Side chains at the interface of a minibinder and an ImmA/IrrE metallo-endopeptidase

The starting design was a 66-residue minibinder, modelled with its first strand paired against a strand of its target, an ImmA/IrrE family metallo-endopeptidase from Enterococcus. Every structure was predicted, and whether an edit helped, hurt or left binding unchanged was computed rather than measured.

Target sequence: MYNDEEAILEVLKLVKIHETADPYKLAKYCDYDIIETTLTDRTWGQMVRSNRCCTIFIDINLPEPIKKFVLAHELAHCRLHKGHSTPFYRNITSSTISKKEAQANVFALNLLLMSVEERATMTNFEIVNFLGLPEEFERFL

Starting design: RYIRITDENFPAYAEVGAELFAEVGYVLDPDGELPIQEQFVNQLYLEPGLAFLIDERVRERARARQ

A model of the two together, with the target as the first chain:
Amino acid sequence: MYNDEEAILEVLKLVKIHETADPYKLAKYCDYDIIETTLTDRTWGQMVRSNRCCTIFIDINLPEPIKKFVLAHELAHCRLHKGHSTPFYRNITSSTISKKEAQANVFALNLLLMSVEERATMTNFEIVNFLGLPEEFERFL
Amino acid sequence: RYIRITDENFPAYAEVGAELFAEVGYVLDPDGELPIQEQFVNQLYLEPGLAFLIDERVRERARARQ
């Protein structure tokens, strides 16, 4: 399991404050904007910070489970990486991921896990499959 | 706010976007090296606030046609 204390604590804080683990509701409560539209072939999402707020771009062509994960991943950048503007590329190879991208994945998985009541009886593979994510994301659990 | 720009509604957003992007000095070029959709998104990355002005005007034009 990836153990990133900063990411996990931020998830717990947000869920406690807003009483939800739904990333769409959390983005709304944090006053972050969401734009879904076609991005480049290799880009799943992108966070951009303007003078007023964090704006989250999500590729509209992604399956809904992937869109939910991408939103949670970009939400992590809004919360933890205020100067970040690097695109979230499709994770074609897991061997070259940056520390900030790995942290965002840990944040996203821990947030989505808040809604999985049976997780104590599930393997990491079963969790990733239940969330509808590619198998490569198992490593961040 | 939450904006969804699909392939089906993109032409309306591109039309309004061409007008508003020009006000900030950027012209969408149909004959350029990049597809119009990519040029549109690239400009939103630079000025995300324009997305909301574009969306508002797109919605106004849609209502005016009913």
């Amino acid at each position: 399991m990836y153990n990133d204390e900063e990411a996990i604590l931020e998830v717990l804080k947000l869920v406690k404050i807003h009483e939800t683990a739904d990333p769409y509701k959390l983005a709304k409560y944090c006053d972050y904007d969401i734009i879904e539209t076609t991005l480049t072939d290799r880009t799943w999402g992108q966070m951009v910070r303007s003078n007023r707020c964090c704006t989250i771009f999500i590729d509209i062509n992604l399956p809904e489970p992937i869109k939910k994960f991408v939103l949670a991943h970009e939400l992590a950048h809004c919360r933890l990486h205020k100067g970040h503007s690097t695109p979230f590329y499709r994770n074609i190879t897991s061997s070259t991921i940056s520390k900030k991208e790995a942290q965002a994945n840990v944040f996203a998985l821990n947030l989505l896990l808040m809604s999985v009541e049976e997780r104590a009886t599930m393997t990491n593979f079963e969790i990733v499959n239940f969330l509808g994510l590619p198998e490569e994301f198992e490593r961040f659990l | 706010r939450y904006i969804r720009i699909t392939d089906e509604n993109f032409p309306a957003y591109a039309e309004v976007g061409a007008e508003l992007f020009a006000e900030v000095g950027y012209v969408l070029d149909p004959d350029g090296e990049l597809p119009i959709q990519e040029q549109f998104v690239n400009q939103l990355y630079l000025e995300p606030g324009l997305a909301f002005l574009i969306d508002e005007r797109v919605r106004e034009r849609a209502r005016a046609r009913q």

The backbones of binder residues R1, I3 and I5 hydrogen-bonded to the target stretch from D33 to T37, while the side chains of Y2 and R4 both reached target E36. The binder's second helix set Q37 and E38 against the target loop carrying T38 and T40, and L44 and Y45 against target F57. From the third helix, P48 met target V48 and T55, and F52 met target D33. Each mutant was made from the parent, meaning the best design up to that point, and compared with it. Edits always refer to binder positions.

1. L44R+Y45F changed neighbours in the second helix, where L44 had rested on target F57 and Y45 on target Q46 and F57. The mutant underperformed the parent by a wide margin in silico, and its placement on the target was uncertain. A charge on an aromatic patch may have been costly, but its effect could not be separated from the loss of the tyrosine hydroxyl.

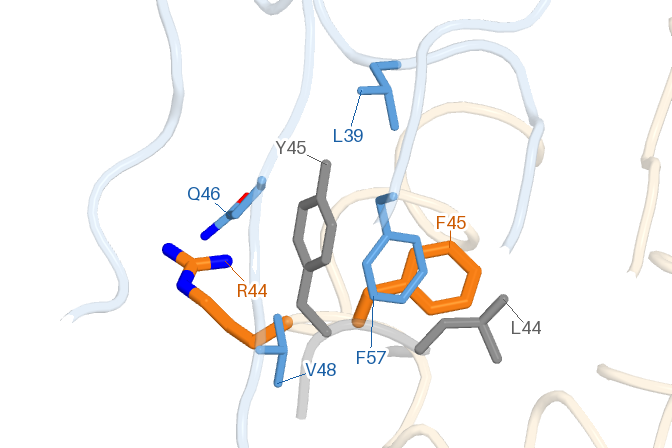
L44R+Y45F near target L39, Q46, V48 and F57, with old side chains in gray, new ones in orange and target residues in blue. These views use one predicted model apiece and draw its polar contacts as dashes; the text follows the consensus of the predictions, so the two can differ.

2. R1Y replaced the first residue, which had hydrogen-bonded through its backbone to target D33 and I34. In silico, this mutant fell far short of the parent. No reliable bound arrangement emerged, and the earlier contacts did not explain why, since tyrosine offers the same backbone groups.

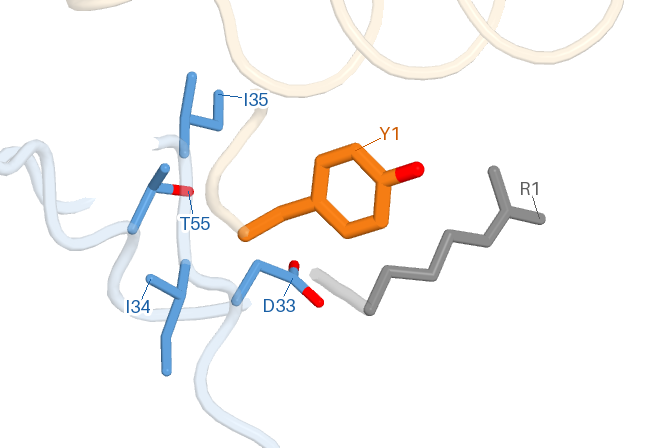
R1Y superimposed on the parent's pose, beside target D33, I34, I35 and T55.

3. Y45I put a branched aliphatic side chain in place of the ring that had lain against target Q46 and F57. Mutant and parent performed about equally in silico, so tyrosine stayed. Isoleucine still reached target F57 but not Q46, which suggested that the packing here did not require an aromatic ring.

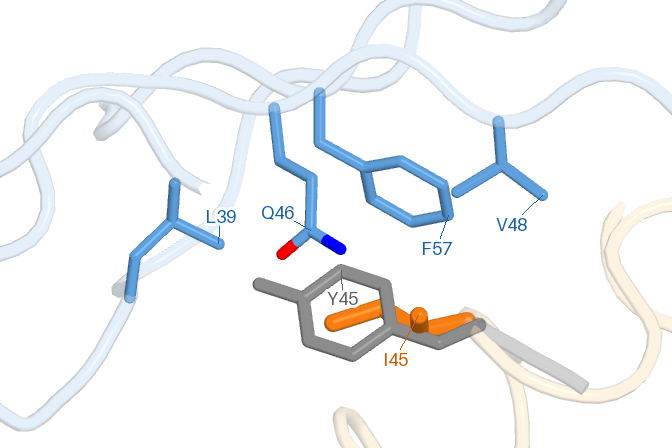
Y45I with target L39, Q46, V48 and F57.

4. Y2H altered a strand residue that had nestled against target Y24, I34 and E36 and hydrogen-bonded to E36. The mutant outperformed the parent in silico and took its place. Histidine kept all of these contacts, while binder E38 now lay near the like charge of target D41. The smaller polar ring may have fitted the site better, though the contacts gave no clear reason for the gain.

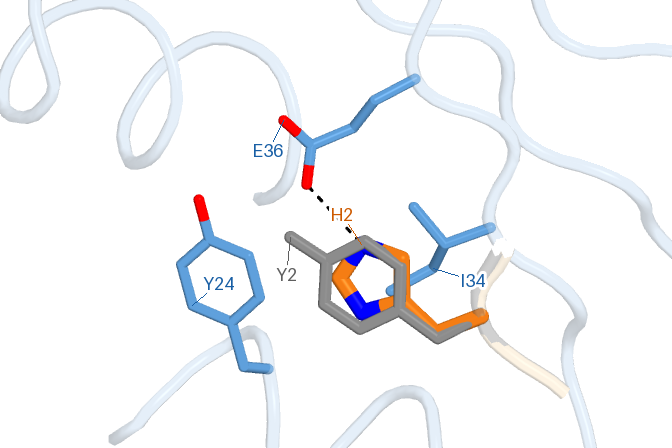
Y2H with target Y24, I34 and E36.

5. I3T made the next strand residue smaller and more polar; its backbone had paired with target I34 and E36. The result was severe underperformance in silico, with no dependable model of the complex. Threonine generally suits strands, so the loss of nonpolar bulk seemed a likelier cause than backbone preference.

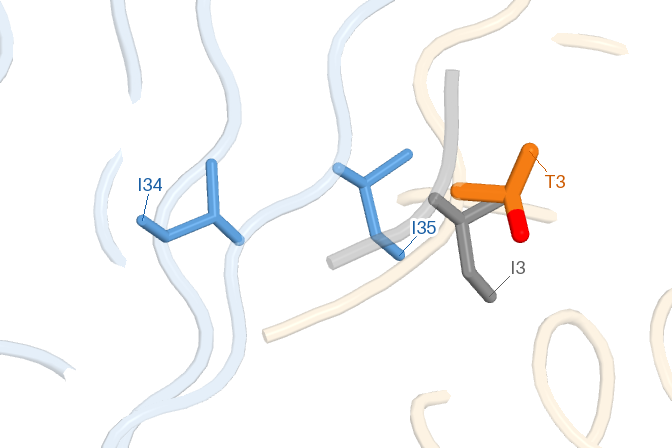
I3T overlaid on the parent's pose, next to target I34 and I35.

6. P48H replaced the third-helix proline that had sat against target V48 and T55. This mutant underperformed in silico, even though histidine touched target V48, S50, T55 and F57 and hydrogen-bonded to T55. The added contacts may not have made up for losing a compact, rigid residue or for partly burying a polar ring.

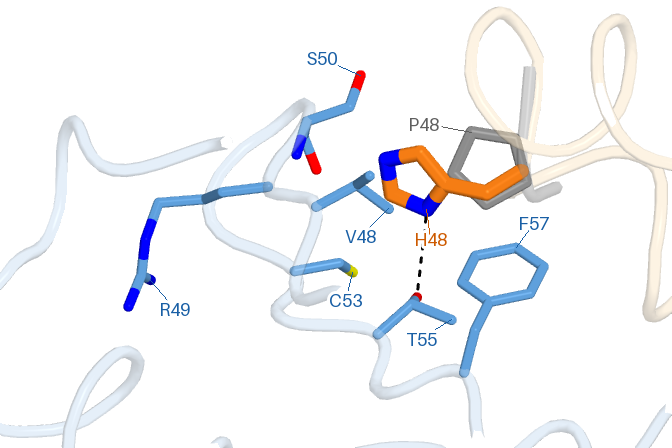
P48H among target V48, R49, S50, C53, T55 and F57.

7. I3H introduced a polar ring where isoleucine had made backbone bonds to target I34 and E36. The parent outperformed it by far in silico. Histidine kept those bonds and leaned on target I35, but the binder shifted, and Q37 lost a hydrogen bond to the backbone of target T38 while F52 left target D33. As with threonine, a polar side chain appeared to suit this position poorly.

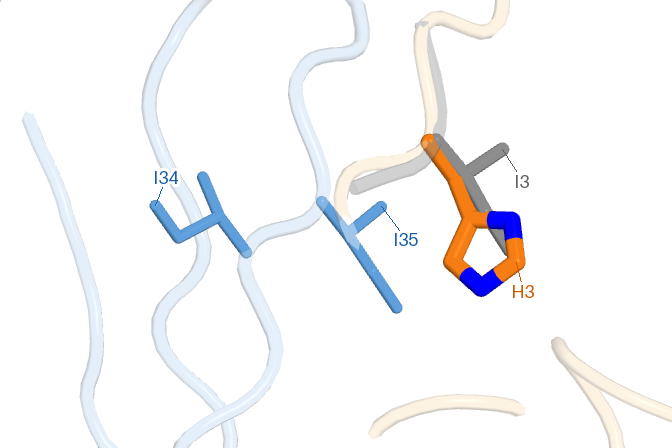
I3H beside target I34 and I35.

8. H2N exchanged the ring that had contacted target Y24, I34 and E36 for a small amide. The mutant underperformed heavily in silico and could not be positioned with confidence. Asparagine can form hydrogen bonds too, so what it lacked was probably the flat packing surface shared by histidine and tyrosine.

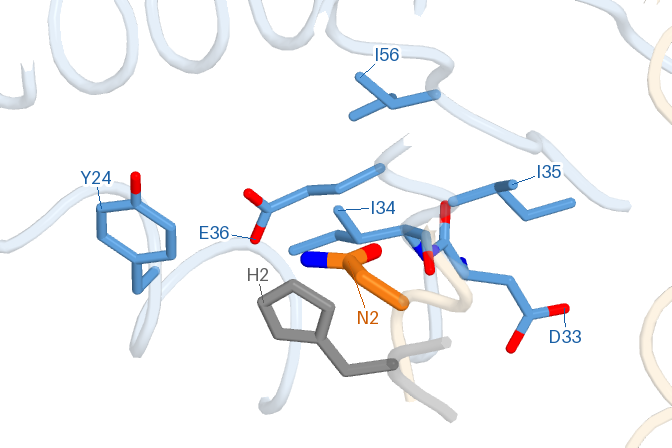
H2N placed on the parent's pose, with target Y24, D33, I34, I35, E36 and I56.

9. R4K kept the positive charge of a residue that had touched target E36 and I60 and formed a salt bridge with E36. In silico it was about level with the parent, and arginine was retained. Lysine lay against target E36 without the salt bridge, and binder E38 was no longer close to target D41. Either the bridge contributed little, or reduced repulsion offset its loss.

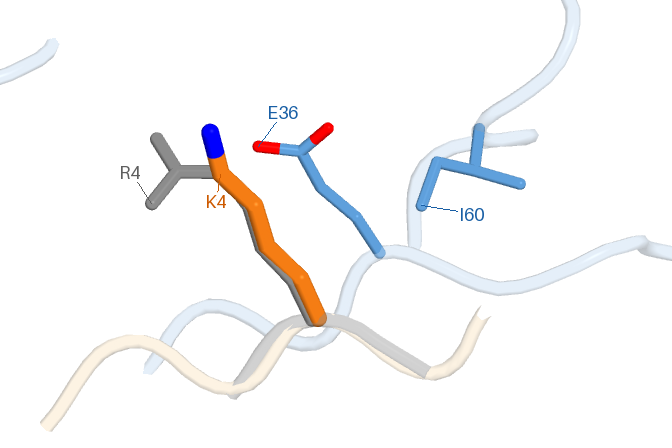
R4K with target E36 and I60.

10. F52V shrank a third-helix residue whose ring had pressed against target D33. Outperforming the parent in silico, this mutant was carried forward. Valine only grazed target D33, and binder P48 gained contact with target S50. A large nonpolar ring is a poor partner for a carboxylate, and removing it may have left the aspartate better hydrated and let the helix settle.

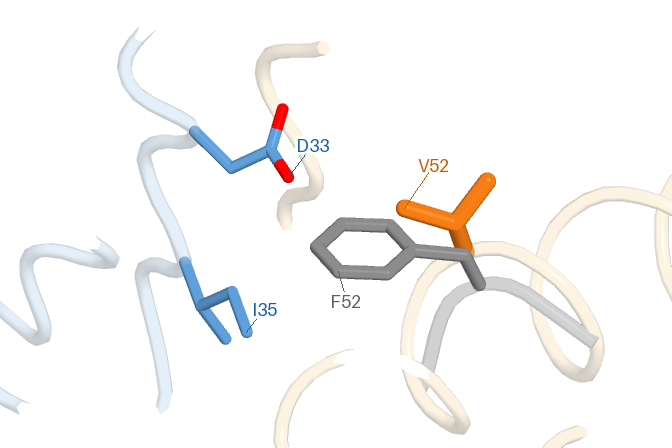
F52V near target D33 and I35.

11. H2Y+Y45K restored tyrosine where H2 had met target Y24, I34 and E36, and put lysine where Y45 had met target Q46 and F57. The pair underperformed in silico. Y2 made the same contacts as histidine, while K45 lay along target Q46, V48 and F57 and hydrogen-bonded to Q46. Undoing the favorable edit of mutant 4 was a plausible cause, but the lysine's own effect was not isolated.

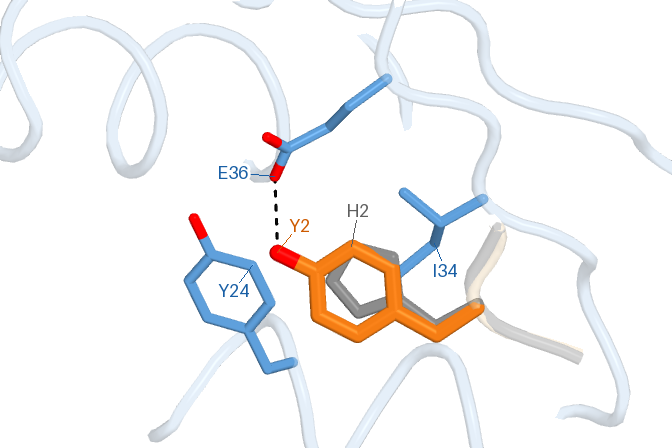
The H2Y edit with target Y24, I34 and E36.

12. R57L changed a third-helix residue that had made no consistent contact with the target. The mutant outperformed in silico and became the parent. Leucine likewise stayed off the target, and binder E38 lost a hydrogen bond to target T40, so the interface did not explain the gain. An effect within the binder's own fold was possible.

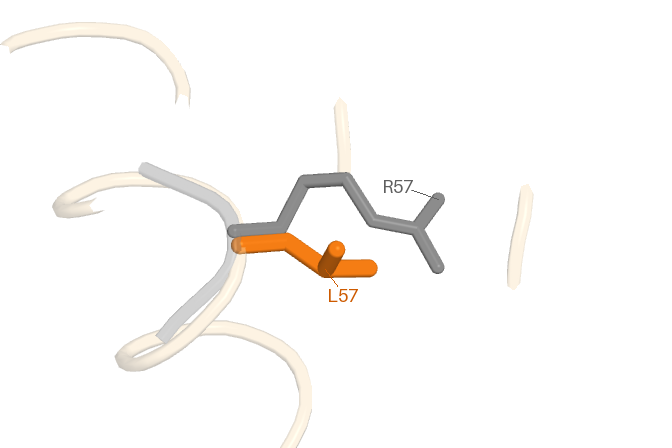
R57L, with no target residue near enough to be drawn.

13. Q37Y enlarged a second-helix residue that had rested on target T38 and hydrogen-bonded to its backbone. In silico, the mutant underperformed. Tyrosine preserved both interactions and added a hydrogen bond to target T37, so no lost contact accounted for the result. The slimmer, more flexible glutamine may have fitted this loop more easily.

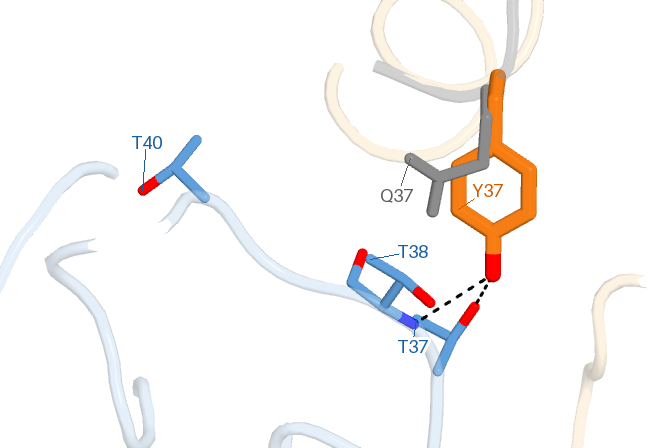
Q37Y beside target T37, T38 and T40.

14. E38Y+A51L added bulk at two sites, where E38 had touched target T40 and A51 had touched target I35. The combination roughly matched the parent in silico and was not kept. Y38 spread over target L39 and T40, L51 stayed on target I35, and binder V41 reached target F57. However, Q37 lost its bond to the backbone of target T38 and P48 left target T55, so gains and losses may have cancelled.

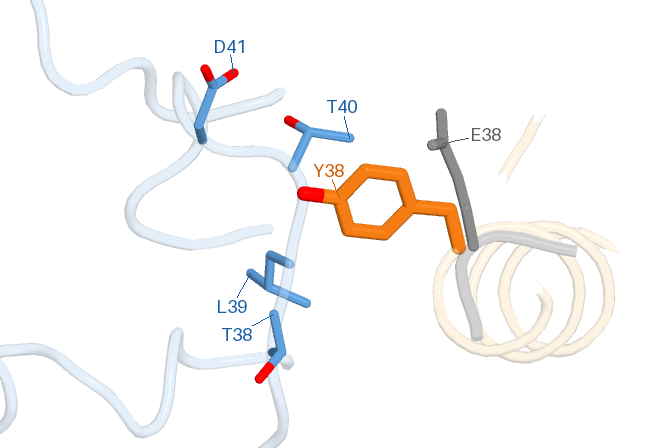
The E38Y edit with target T38, L39, T40 and D41.

15. A51I enlarged only the alanine that had faced target I35. It made no appreciable difference in silico, and alanine remained. Isoleucine touched the same target residue and no other, suggesting that the site had room for a larger nonpolar group but little to offer it.

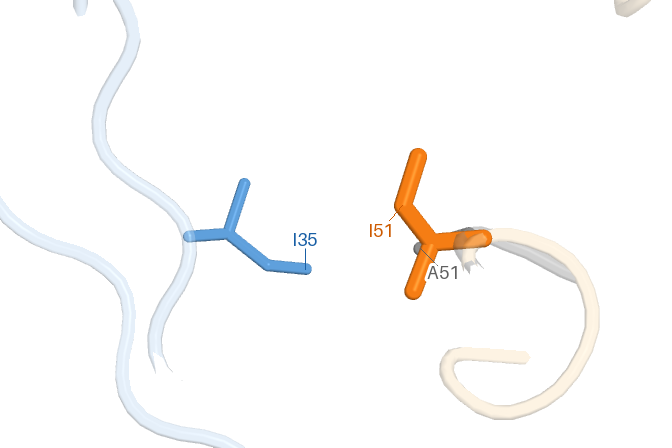
A51I next to target I35.

16. T6F placed a large ring in the loop after the binder's strand, where threonine had just brushed target I60. The mutant greatly underperformed in silico, and no trustworthy binding geometry was obtained. Phenylalanine may have crowded the end of the paired strands or disturbed the loop's shape.

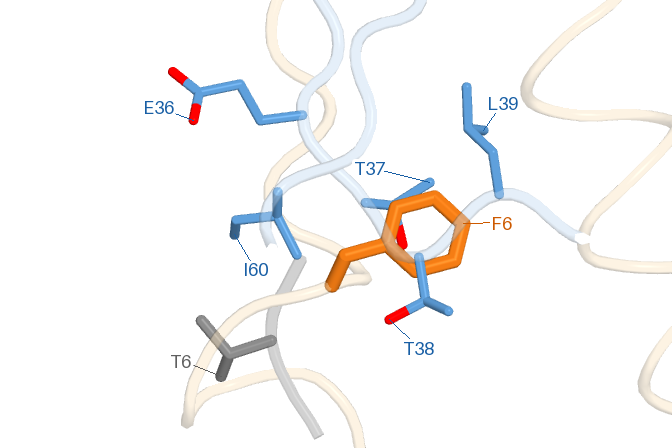
T6F superimposed on the parent's pose, near target E36, T37, T38, L39 and I60.

17. I3M substituted an unbranched side chain for the isoleucine that had lain against target I35 and paired with target I34 and E36. The two designs were about even in silico, so the parent stood. Methionine kept these contacts, although binder A51 lost touch with target I35. Taken with threonine and histidine, this implied that nonpolar character mattered more at position 3 than exact shape.

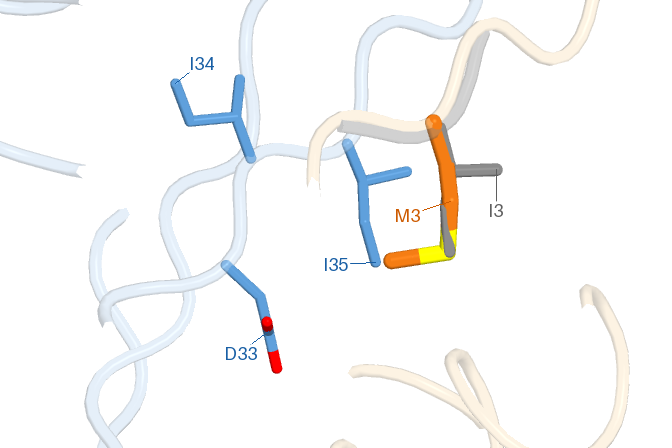
I3M with target D33, I34 and I35.

18. I5F brought an aromatic ring to a strand position whose backbone had bonded to target E36 and T37. In silico it underperformed by a large margin. The ring contacted target I35 and T37, and binder V41 also reached T37, but of the two backbone interactions only that with E36 survived. The extra bulk probably pried at the end of the strand pairing.

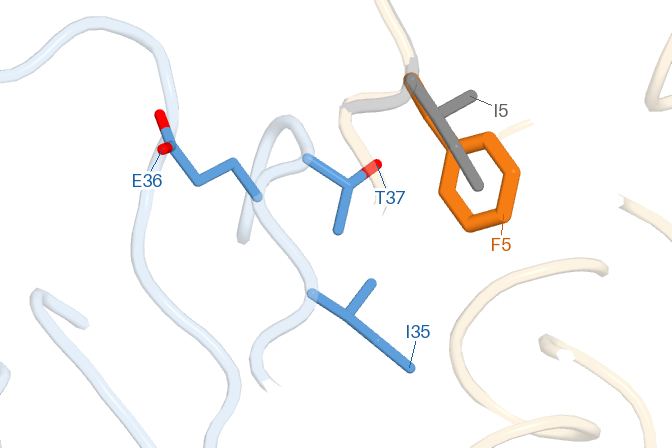
I5F with target I35, E36 and T37.

19. Y45K+G49E introduced opposite charges where Y45 had covered target Q46, V48 and F57 and G49 had made no lasting target contact. The mutant outperformed the parent in silico and replaced it. K45 kept that packing and hydrogen-bonded to target Q46, E49 hydrogen-bonded to target S50, and binder E38 regained its bond to target T40. Adding polar bonds while preserving the packing likely helped, but neither edit was tested alone.

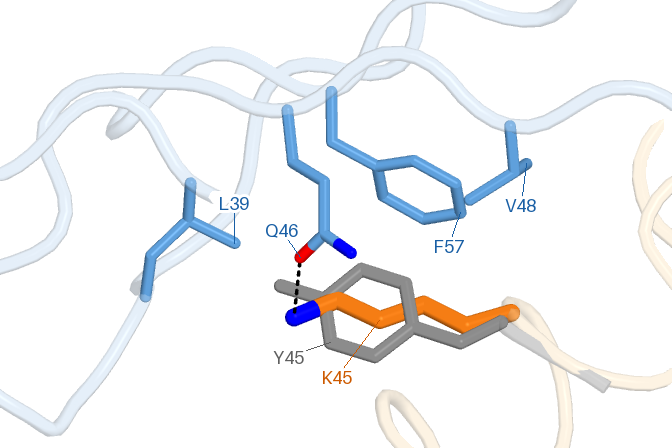
The Y45K edit with target L39, Q46, V48 and F57.

Mutant 19 was the best design overall. It carried Y2H+Y45K+G49E+F52V+R57L, far outperformed the starting design in silico, and had a confidently predicted interface.

Final design: RHIRITDENFPAYAEVGAELFAEVGYVLDPDGELPIQEQFVNQLKLEPELAVLIDELVRERARARQ

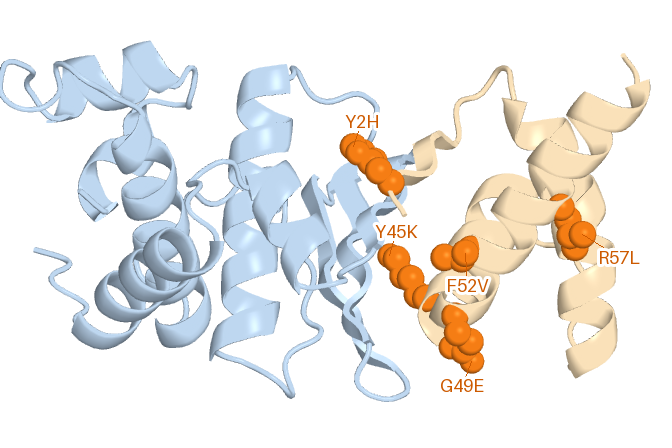
The whole final complex, with the target in pale blue, the binder in pale orange and the side chains that differ from the start as orange spheres.

Against this target, the predictions favored intact backbone pairing of binder residues 1, 3 and 5 with target I34, E36 and T37. Position 2 did best with a hydrogen-bonding ring against target Y24, I34 and E36, histidine ahead of tyrosine. Position 3 accepted nonpolar isoleucine or methionine, and position 4 either arginine or lysine beside target E36. The predictions argued against polar residues at position 3, a small amide at position 2, and the aromatic replacements tried at positions 1, 5 and 6.

In the helices, the predictions favored glutamine over tyrosine at position 37, with E38 alongside it on the target's T38 to T40 loop. Target F57 and V48 were best covered by L44, P48 and a residue at position 45 with a nonpolar stretch, and K45 and E49 together added hydrogen bonds to target Q46 and S50. Alanine sufficed at position 51, valine was preferred to phenylalanine near target D33, and leucine was preferred to arginine at binder position 57, off the interface. Extra contacts alone were a poor guide to predicted binding, since larger rings at positions 5, 37 and 48 all added some and still underperformed in silico.